How do you grip a surface crowded with negative charge? This site on a bacterial alpha/beta hydrolase is rich in aspartate and glutamate, with a few aromatic rings and an arginine among them. Carboxylates are comfortable in water, so a binder that covers them has to offer something in return.

The target sequence: MKNAIILHGRPDEDEYYSDKFLSASNQHWFPWLAQQLMIRDIFAVTPEVQYCFRPRYDEWVREIERYDINEETLVVGHSCGGGFWVRYLSEHPELKVAKAILVAPWINPDDNPASDTADFFKFTIDKAIAERCLGGMTVIVSDDDEASVLKSVDMIKSAAPEIKLNNFIGKGHFTLESLGTTEFSEILDEIYIS

The starting binder, a nanobody: QVQLQESGGGLVQAGGSLRVSCAASGRGSSSQRVAWFRQAPGKEREFLAAMSRSGFTLYGDSVRGRFTISRDYAKNSVDLQLDGLRPEDTAVYYCAAGGFADRLSRPEEYDYWGQGTQVTVSS

This is the structural model for those sequences.
């Protein structure tokens, strides 16, 4: 692996516009993971997607495609960022990446038309997405996450059975609040051990 | 499923304080956004405060500076401290949780609701 792209999820709109809270790419464990990869000679980026509270797929594609995405690239996504990589790899059958790590991925599993994510997740999961990851595709999920996250994970695993599941207990949505820390050392184990 | 139960309502004198609590149970209950709303008879449901999944807090204009939302991890609850209470604060107070929504203040964007707790402020 030569480079990594660590993609945030979707903040609420009021959160996005607040100058009293961290921006989406600076939340949780994202900056910590980027630093851990950089000191291990992997060029890691945490792209900030403008207007990410109302995601538009073409805008997210534009931002991640500023960076190399090839057989030596690690892709990491949290929540909606996890769901983004499911779509991106599904719609790019020619692409191979070194590895994918999806943390609590979410794909609008109830097809809620009131969500600004409705068009963002209007896609078919390709059964071969794990095969496009030379070191595999892993979904990290916790037993006590939201029902819609657990449903998203079930839908992803059912559609692409070669995905590895790494099940945690009591980690919630893998946020600063639910982890109690900005460090997520178990993700490093998943990146380097499997 | 997530289940929500409000407590801490009651009768209080104007200028007084109450603490209302939203105890959550069920799978995923600790990882969700939570909001407090109130509804007086004949009025629309009013947004009071919310805490996002990432811990960001938002307050309605009418209660900013008087009400404080906080999480109590020991009780698995999200509490609303009501200070400087006035007779116009008399309402049923509801907590709501979950949902994948763009706005914290929109009641229709929450999946789970409590039964409500009555707060009555006497003059």
């Amino acid at each position: 692996m030569k480079n990594a792209i660590i993609l945030h999820g979707r903040p609420d709109e009021d959160e996005y516009y607040s100058d009293k809270f961290l921006s989406a790419s600076n939340q949780h464990w994202f900056p910590w993971l980027a630093q851990q990869l950089m000191i291990r000679d992997i060029f890691a980026v945490t792209p900030e997607v403008q207007y990410c509270f109302r995601p538009r797929y073409d805008e997210w594609v534009r931002e991640i495609e500023r960076y190399d995405i090839n057989e030596e690239t690690l892709v990491v996504g949290h929540s909606c960022g996890g769901g983004f990589w499911v779509r991106y790899l599904s719609e790019h059958p020619e692409l191979k990446v070194a590895k994918a790590i999806l943390v609590a991925p979410w794909i609008n599993p109830d097809d809620n038309p009131a969500s600004d994510t409705a068009d963002f997740f209007k896609f078919t999961i390709d059964k071969a997405i794990a095969e496009r990851c030379l070191g595999g595709m892993t979904v990290i999920v916790s037993d006590d996450d939201e029902a819609s996250v657990l449903k998203s994970v079930d839908m992803i695993k059912s559609a692409a059975p070669e995905i590895k599941l790494n099940n945690f207990i009591g980690k919630g949505h893998f946020t600063l609040e639910s982890l109690g820390t900005t460090e997520f050392s178990e993700i490093l184990d998943e990146i380097y051990i499997s | 499923q997530v289940q929500l139960q409000e407590s801490g309502g009651g009768l209080v004198q104007a200028g007084g304080s109450l603490r209302v609590s939203c105890a959550a149970s069920g799978r995923g209950s600790s990882s969700q956004r939570v909001a407090w709303f109130r509804q007086a008879p004949g009025k629309e449901r009013e947004f009071l405060a919310a805490m996002s999944r990432s811990g960001f807090t938002l307050y309605g204009d009418s209660v900013r500076g008087r009400f404080t939302i906080s999480r109590d991890y020991a009780k698995n609850s999200v509490d609303l401290q009501l200070d400087g209470l006035r007779p116009e604060d008399t309402a049923v107070y509801y907590c709501a949780a979950g949902g994948f929504a763009d706005r914290l203040s929109r009641p229709e964007e929450y999946d789970y609701w409590g039964q409500g707790t009555q707060v009555t402020v006497s003059s």

All structures here come from a model, and the effects on binding are computed from them rather than measured. Residues are numbered sequentially along each chain, not by an antibody scheme. Each mutant is made from the running best, and its substitutions carry forward only if it improves on that design.

## Positions 54 and 56

The first mutant changes serine 54 to aspartate and phenylalanine 56 to asparagine in CDR2, the nanobody's second binding loop. The serine hydrogen-bonds to target Glu15 and touches Phe21, while the phenylalanine lies across target Asp14, Glu15, Ser18 and Phe21.

If I had to sum up the prediction in a word, it'd be worse. Asp54 hydrogen-bonds to target His28 but sits close to the negative Glu15, and Asn56 reaches only Glu15 and Phe21. Repulsion and lost packing could both contribute.

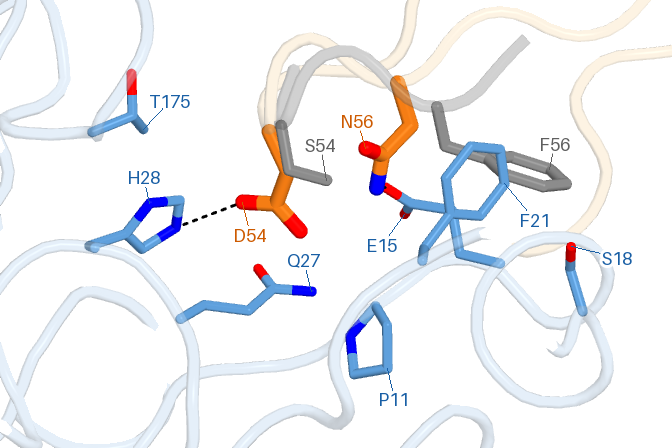
Serine 54 to aspartate and phenylalanine 56 to asparagine near target Glu15, Phe21 and His28, with old side chains gray, new ones orange and target residues blue. Dashes in these pictures mark polar contacts in a single prediction; a bond that most other predictions lack is treated as absent in the text.

## Position 31

In CDR1, serine 31 to lysine replaces a small residue resting against target Gly172.

Should the binder carry this lysine, its predicted affinity will fall sharply. The model finds no reliable placement for the mutant, so there are no contacts to explain the drop.

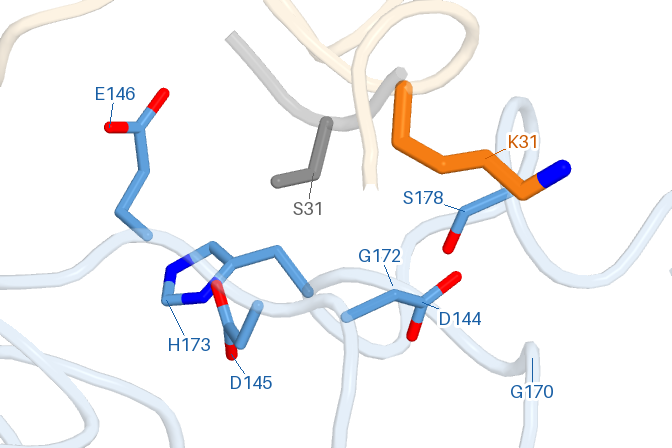
Serine 31 to lysine, with target Asp144, Asp145 and Gly172.

## Position 51

Methionine 51 to arginine alters a CDR2 residue that only grazes target Glu177.

Taken alone, this mutant may well bind more tightly than the running best, the model says, and it is kept. Arg51 forms a salt bridge with target Glu177. The benefit could come from that pairing or simply from removing the methionine.

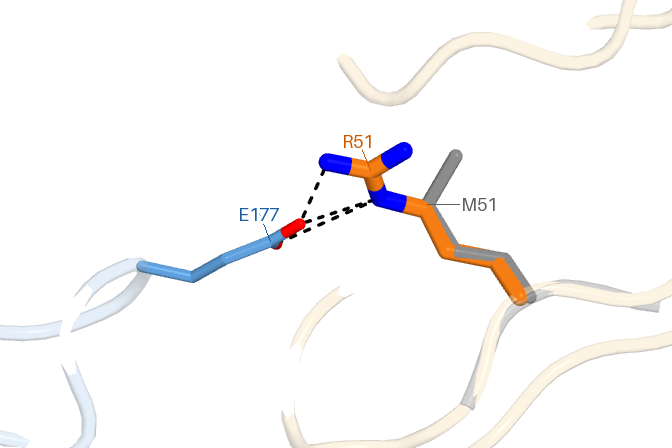
Methionine 51 to arginine beside target Glu177.

## Positions 53 and 101

This mutant pairs arginine 53 to serine in CDR2 with alanine 101 to isoleucine in CDR3. The arginine makes a salt bridge with target Glu146, and the alanine brushes target Arg10 and Asp12.

After these substitutions, the binder is predicted to hold on more loosely than the running best does. Ile101 makes a backbone hydrogen bond to target Arg10, but Ser53 hardly reaches the target. I suspect the lost salt bridge, though neither change is tested separately.

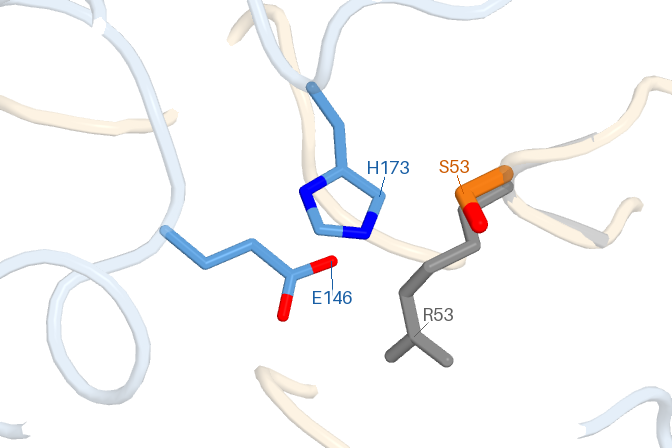
Arginine 53 to serine, with target Glu146 and His173.

## Positions 31 and 52

Next come serine 31 to tyrosine and serine 52 to lysine. In the running best, Ser31 hydrogen-bonds to the backbone of target Asp144, and Ser52, in CDR2, to target Glu15.

According to the prediction, this mutant binds far worse than the running best. No trustworthy complex emerges. Either larger side chain might be hard to accommodate, but that is a guess.

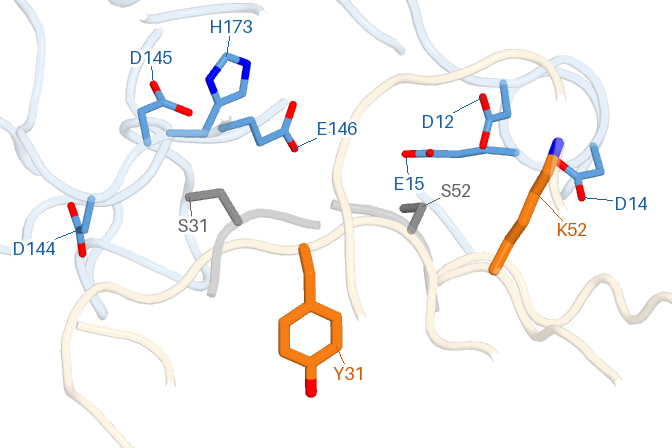
Serine 31 to tyrosine and serine 52 to lysine, with target Glu15 and Asp144.

## Position 102

In CDR3, aspartate 102 to threonine removes a charge with mixed neighbors. The aspartate forms a salt bridge with target Arg10 and a backbone-to-backbone hydrogen bond with Glu13, but lies near the negative side chains of Glu13 and Asp116.

In a word, the predicted result is better, and this becomes the running best. Thr102 keeps the backbone bond and touches target Phe53. Relief from repulsion probably outweighs the lost salt bridge, a reminder to judge a charge by all its neighbors.

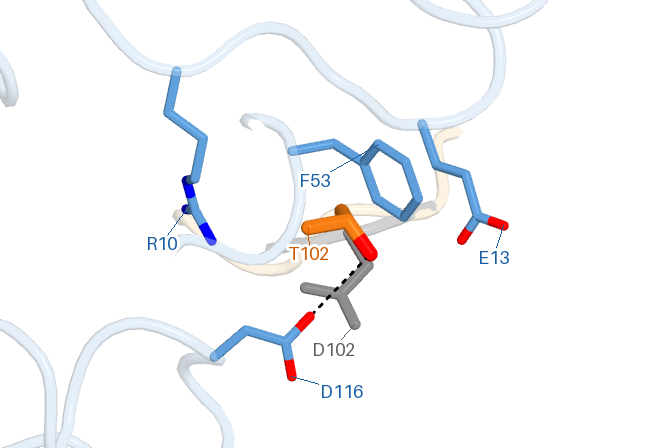
Aspartate 102 to threonine among target Arg10, Glu13, Phe53 and Asp116.

## Position 28

Glycine 28 to aspartate adds a side chain where CDR1 skims target Asp144, Asp145 and Glu146.

Should the binder carry it, affinity is expected to fall. Asp28 presses against target Glu146, and the binder's framework Tyr73 loses contact with target Glu177. Placing an acid beside a run of acids is the likely problem.

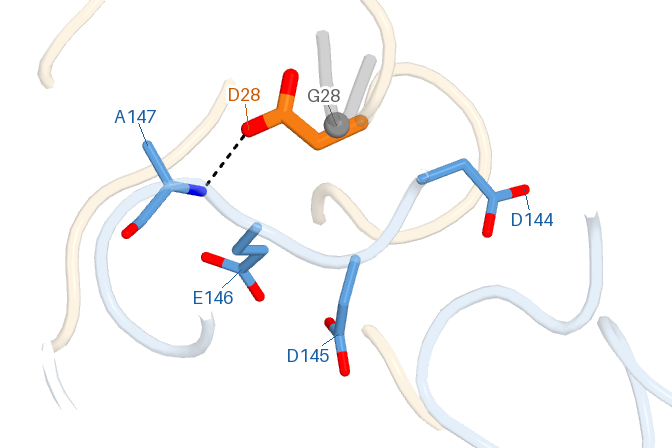
Glycine 28 to aspartate beside target Asp144, Asp145 and Glu146.

## Position 31 again

Serine 31 to glutamine replaces a residue that now touches target Asp145 as well as bonding to the Asp144 backbone.

On its own, this mutant may well bind as tightly as the running best, going by the model. Gln31 instead rests on target Gly172 and hydrogen-bonds to the backbone of His173. It looks like an even trade, and the serine stays.

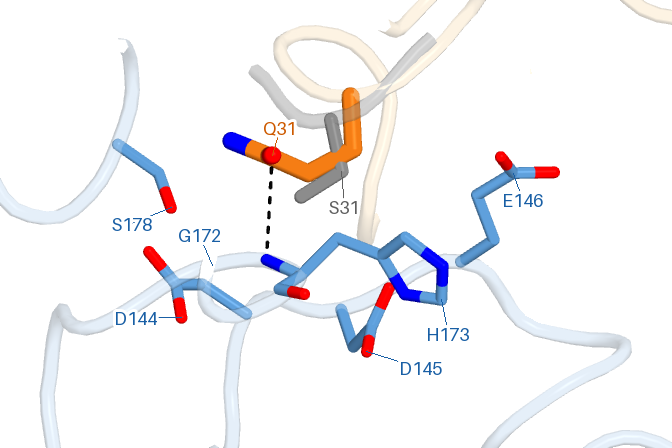
Serine 31 to glutamine, with target Asp144, Asp145, Gly172 and His173.

## Position 100

Phenylalanine 100 to tryptophan enlarges a CDR3 ring that leans on target Trp106, at a residue whose backbone bonds to target Arg10.

After the swap, the modelled binder holds on about as tightly as the running best, so it is not adopted. Trp100 keeps those contacts, touches target Glu146 and Val149, and hydrogen-bonds to Ser148. Why the additions bring no gain is unclear.

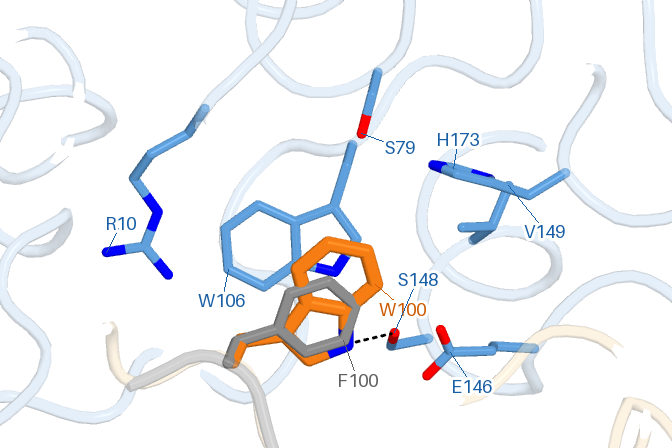
Phenylalanine 100 to tryptophan, with target Arg10, Trp106, Ser148 and Val149.

## Positions 31 and 101

Here serine 31 to glutamine joins alanine 101 to glycine. The serine contacts target Asp144 and Asp145, while the alanine lightly touches target Arg10, Asp12 and Ala114.

The prediction has this mutant binding better than the running best, and both substitutions carry forward. Gln31 again meets target Gly172 and His173, and Gly101 makes only glancing contact. Since glutamine alone is neutral, the glycine seems to matter, by itself or in combination. The contacts don't show how, though glycine may let the loop settle more comfortably.

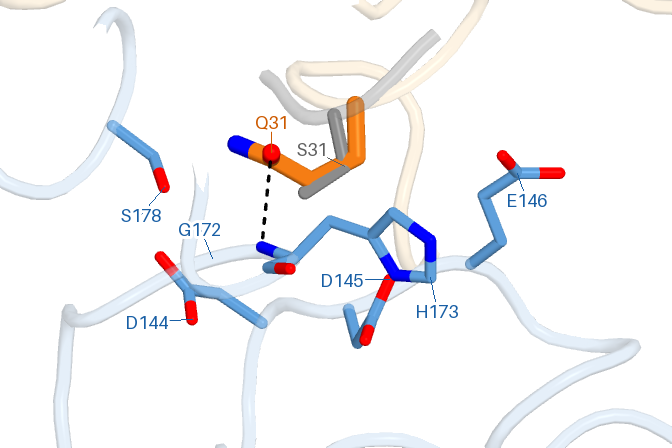
Serine 31 to glutamine near target Asp144, Gly172 and His173.

## Position 56

Phenylalanine 56 to leucine trades the ring covering target Asp14, Glu15, Ser18 and Phe21 for a smaller hydrophobic group.

My one-word summary of the prediction is worse. Leu56 no longer reaches target Ser18, and binder Ser54 loses its hydrogen bond to target Glu15. New packing by binder Ser52 and Leu104 apparently cannot replace what the broad ring provides.

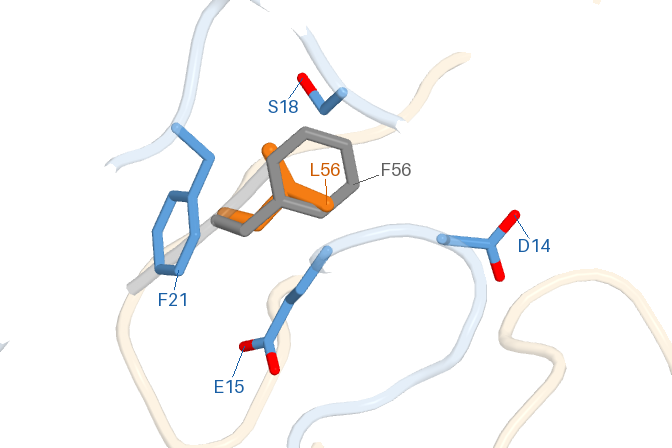
Phenylalanine 56 to leucine, with target Asp14, Glu15, Ser18 and Phe21.

## Positions 28 and 52

This mutant combines glycine 28 to arginine with serine 52 to arginine. The glycine sits at the edge of target Asp144, Asp145 and Glu146, and the serine hydrogen-bonds to target Glu15.

Should the binder carry both, its computed affinity will drop steeply. The model cannot place it with confidence. Both mutants with a long, positive residue at 52 fare badly, which hints at limited room, but each has a second substitution.

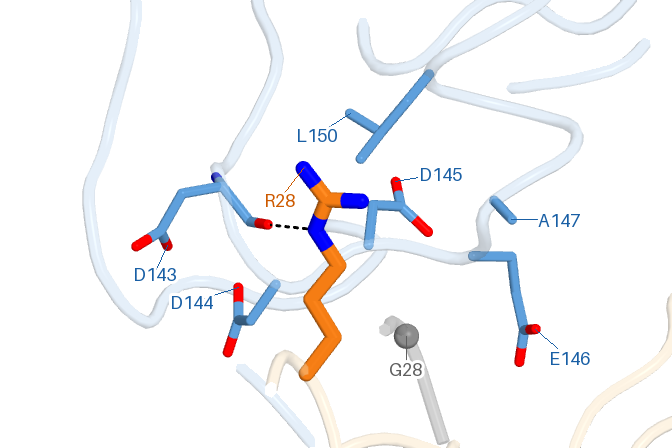
Glycine 28 to arginine near target Asp144, Asp145 and Glu146.

## Position 104

Leucine 104 to phenylalanine changes a CDR3 residue that sits against target Asp12 and hydrogen-bonds through its backbone to Asp14.

Taken alone, this mutant may well bind far less tightly than the running best, by the model's estimate. Phe104 still touches target Asp12, but the hydrogen bond is gone. Perhaps the bulkier ring pushes the backbone out of position.

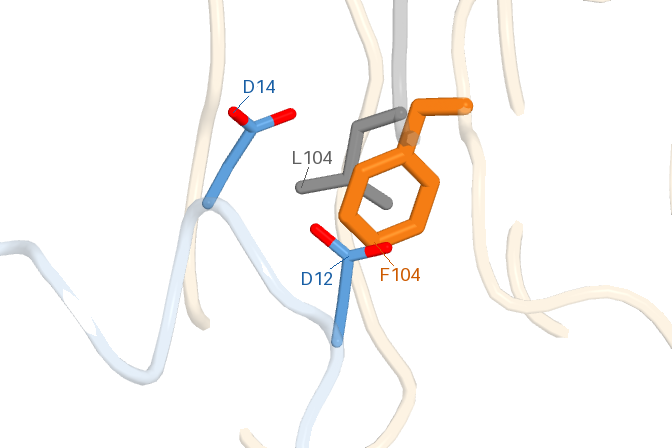
Leucine 104 to phenylalanine beside target Asp12 and Asp14.

## Isoleucine at 56

Phenylalanine 56 to isoleucine puts a branched side chain where the ring spans target Asp14, Glu15, Ser18 and Phe21.

After this substitution, the binder is predicted to hold on much more loosely than the running best. With no dependable structure to inspect, I can only infer that hydrophobicity is not enough here.

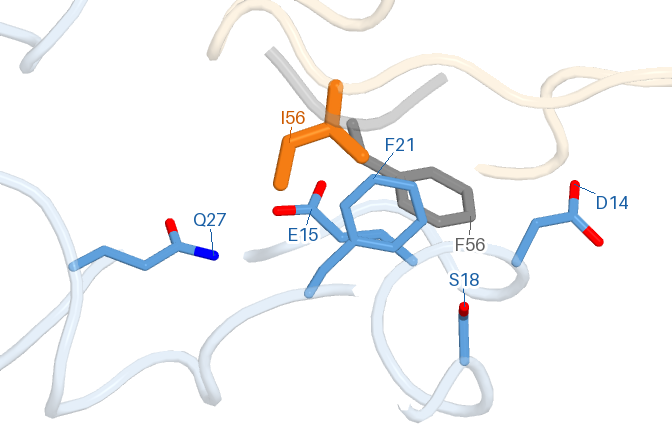
Phenylalanine 56 to isoleucine, with target Glu15, Ser18 and Phe21.

## Asparagine at 56

Phenylalanine 56 to asparagine, now by itself, offers that same target patch a small polar group.

According to the prediction, it binds far worse than the running best. Asn56 hydrogen-bonds to target Glu15 and touches Phe21 but leaves Asp14 and Ser18, while binder Ser54 loses its own contact with Phe21. The hydrogen bond seems poor payment for the ring's coverage.

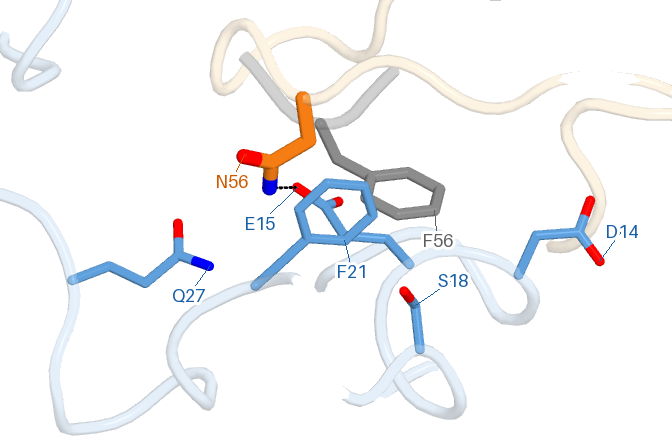
Phenylalanine 56 to asparagine, with target Asp14, Glu15, Ser18 and Phe21.

## Position 51 again

Arginine 51 to glycine removes the side chain that pairs with target Glu177.

If I had to give the predicted effect a word, it'd be neutral, so the arginine stays. Gly51 makes no lasting contact with the target. The salt bridge therefore looks dispensable, and the earlier gain may owe more to losing methionine.

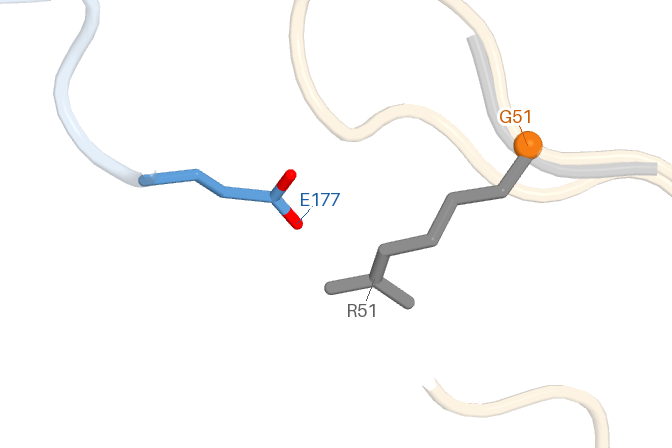
Arginine 51 to glycine beside target Glu177.

## Position 100 again

Phenylalanine 100 to histidine puts a more polar ring at the residue contacting target Trp106 and Arg10.

Should the binder carry it, predicted affinity will hold steady, and the phenylalanine remains. His100 preserves both contacts and adds a hydrogen bond to target Ser148. The contacts that all three rings share may be the ones that count.

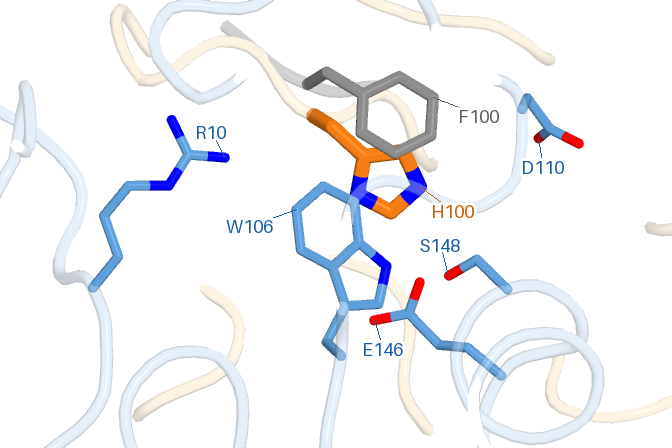
Phenylalanine 100 to histidine, with target Arg10, Trp106 and Ser148.

## What this target wants

The overall best design carries serine 31 to glutamine, methionine 51 to arginine, alanine 101 to glycine and aspartate 102 to threonine. It is predicted to bind far better than the start, with a confidently modelled interface.

Its sequence: QVQLQESGGGLVQAGGSLRVSCAASGRGSSQQRVAWFRQAPGKEREFLAARSRSGFTLYGDSVRGRFTISRDYAKNSVDLQLDGLRPEDTAVYYCAAGGFGTRLSRPEEYDYWGQGTQVTVSS

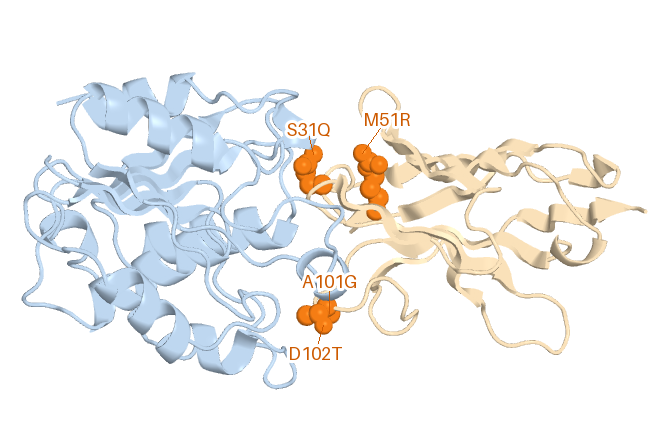
The whole final complex, with the target pale blue, the binder pale orange and side chains that differ from the start as orange spheres.

The predictions favor a binder that fits closely and places its charges selectively. In CDR2, that means phenylalanine at 56 over the target's Glu15 and Phe21, probably supported by small hydrogen-bonding residues at 52 and 54 and by Arg53 paired with target Glu146. Position 51 accepts arginine or glycine.

In CDR3, they favor neutral threonine at 102 and leucine at 104, whose backbones bond to target Glu13 and Asp14, and any of the tested rings at 100 against target Trp106. Glycine at 101 helps in the company of glutamine at 31. Binder Arg33 and Arg103 form salt bridges with target Asp12 and Glu13, though no mutant tests them.

The predictions argue against acids beside the target's acids, losing the ring at 56 and adding one at 104. They also warn against adding positive charge just because the site is negative: every mutant with lysine or arginine at binder position 28, 31 or 52 is predicted to bind far worse.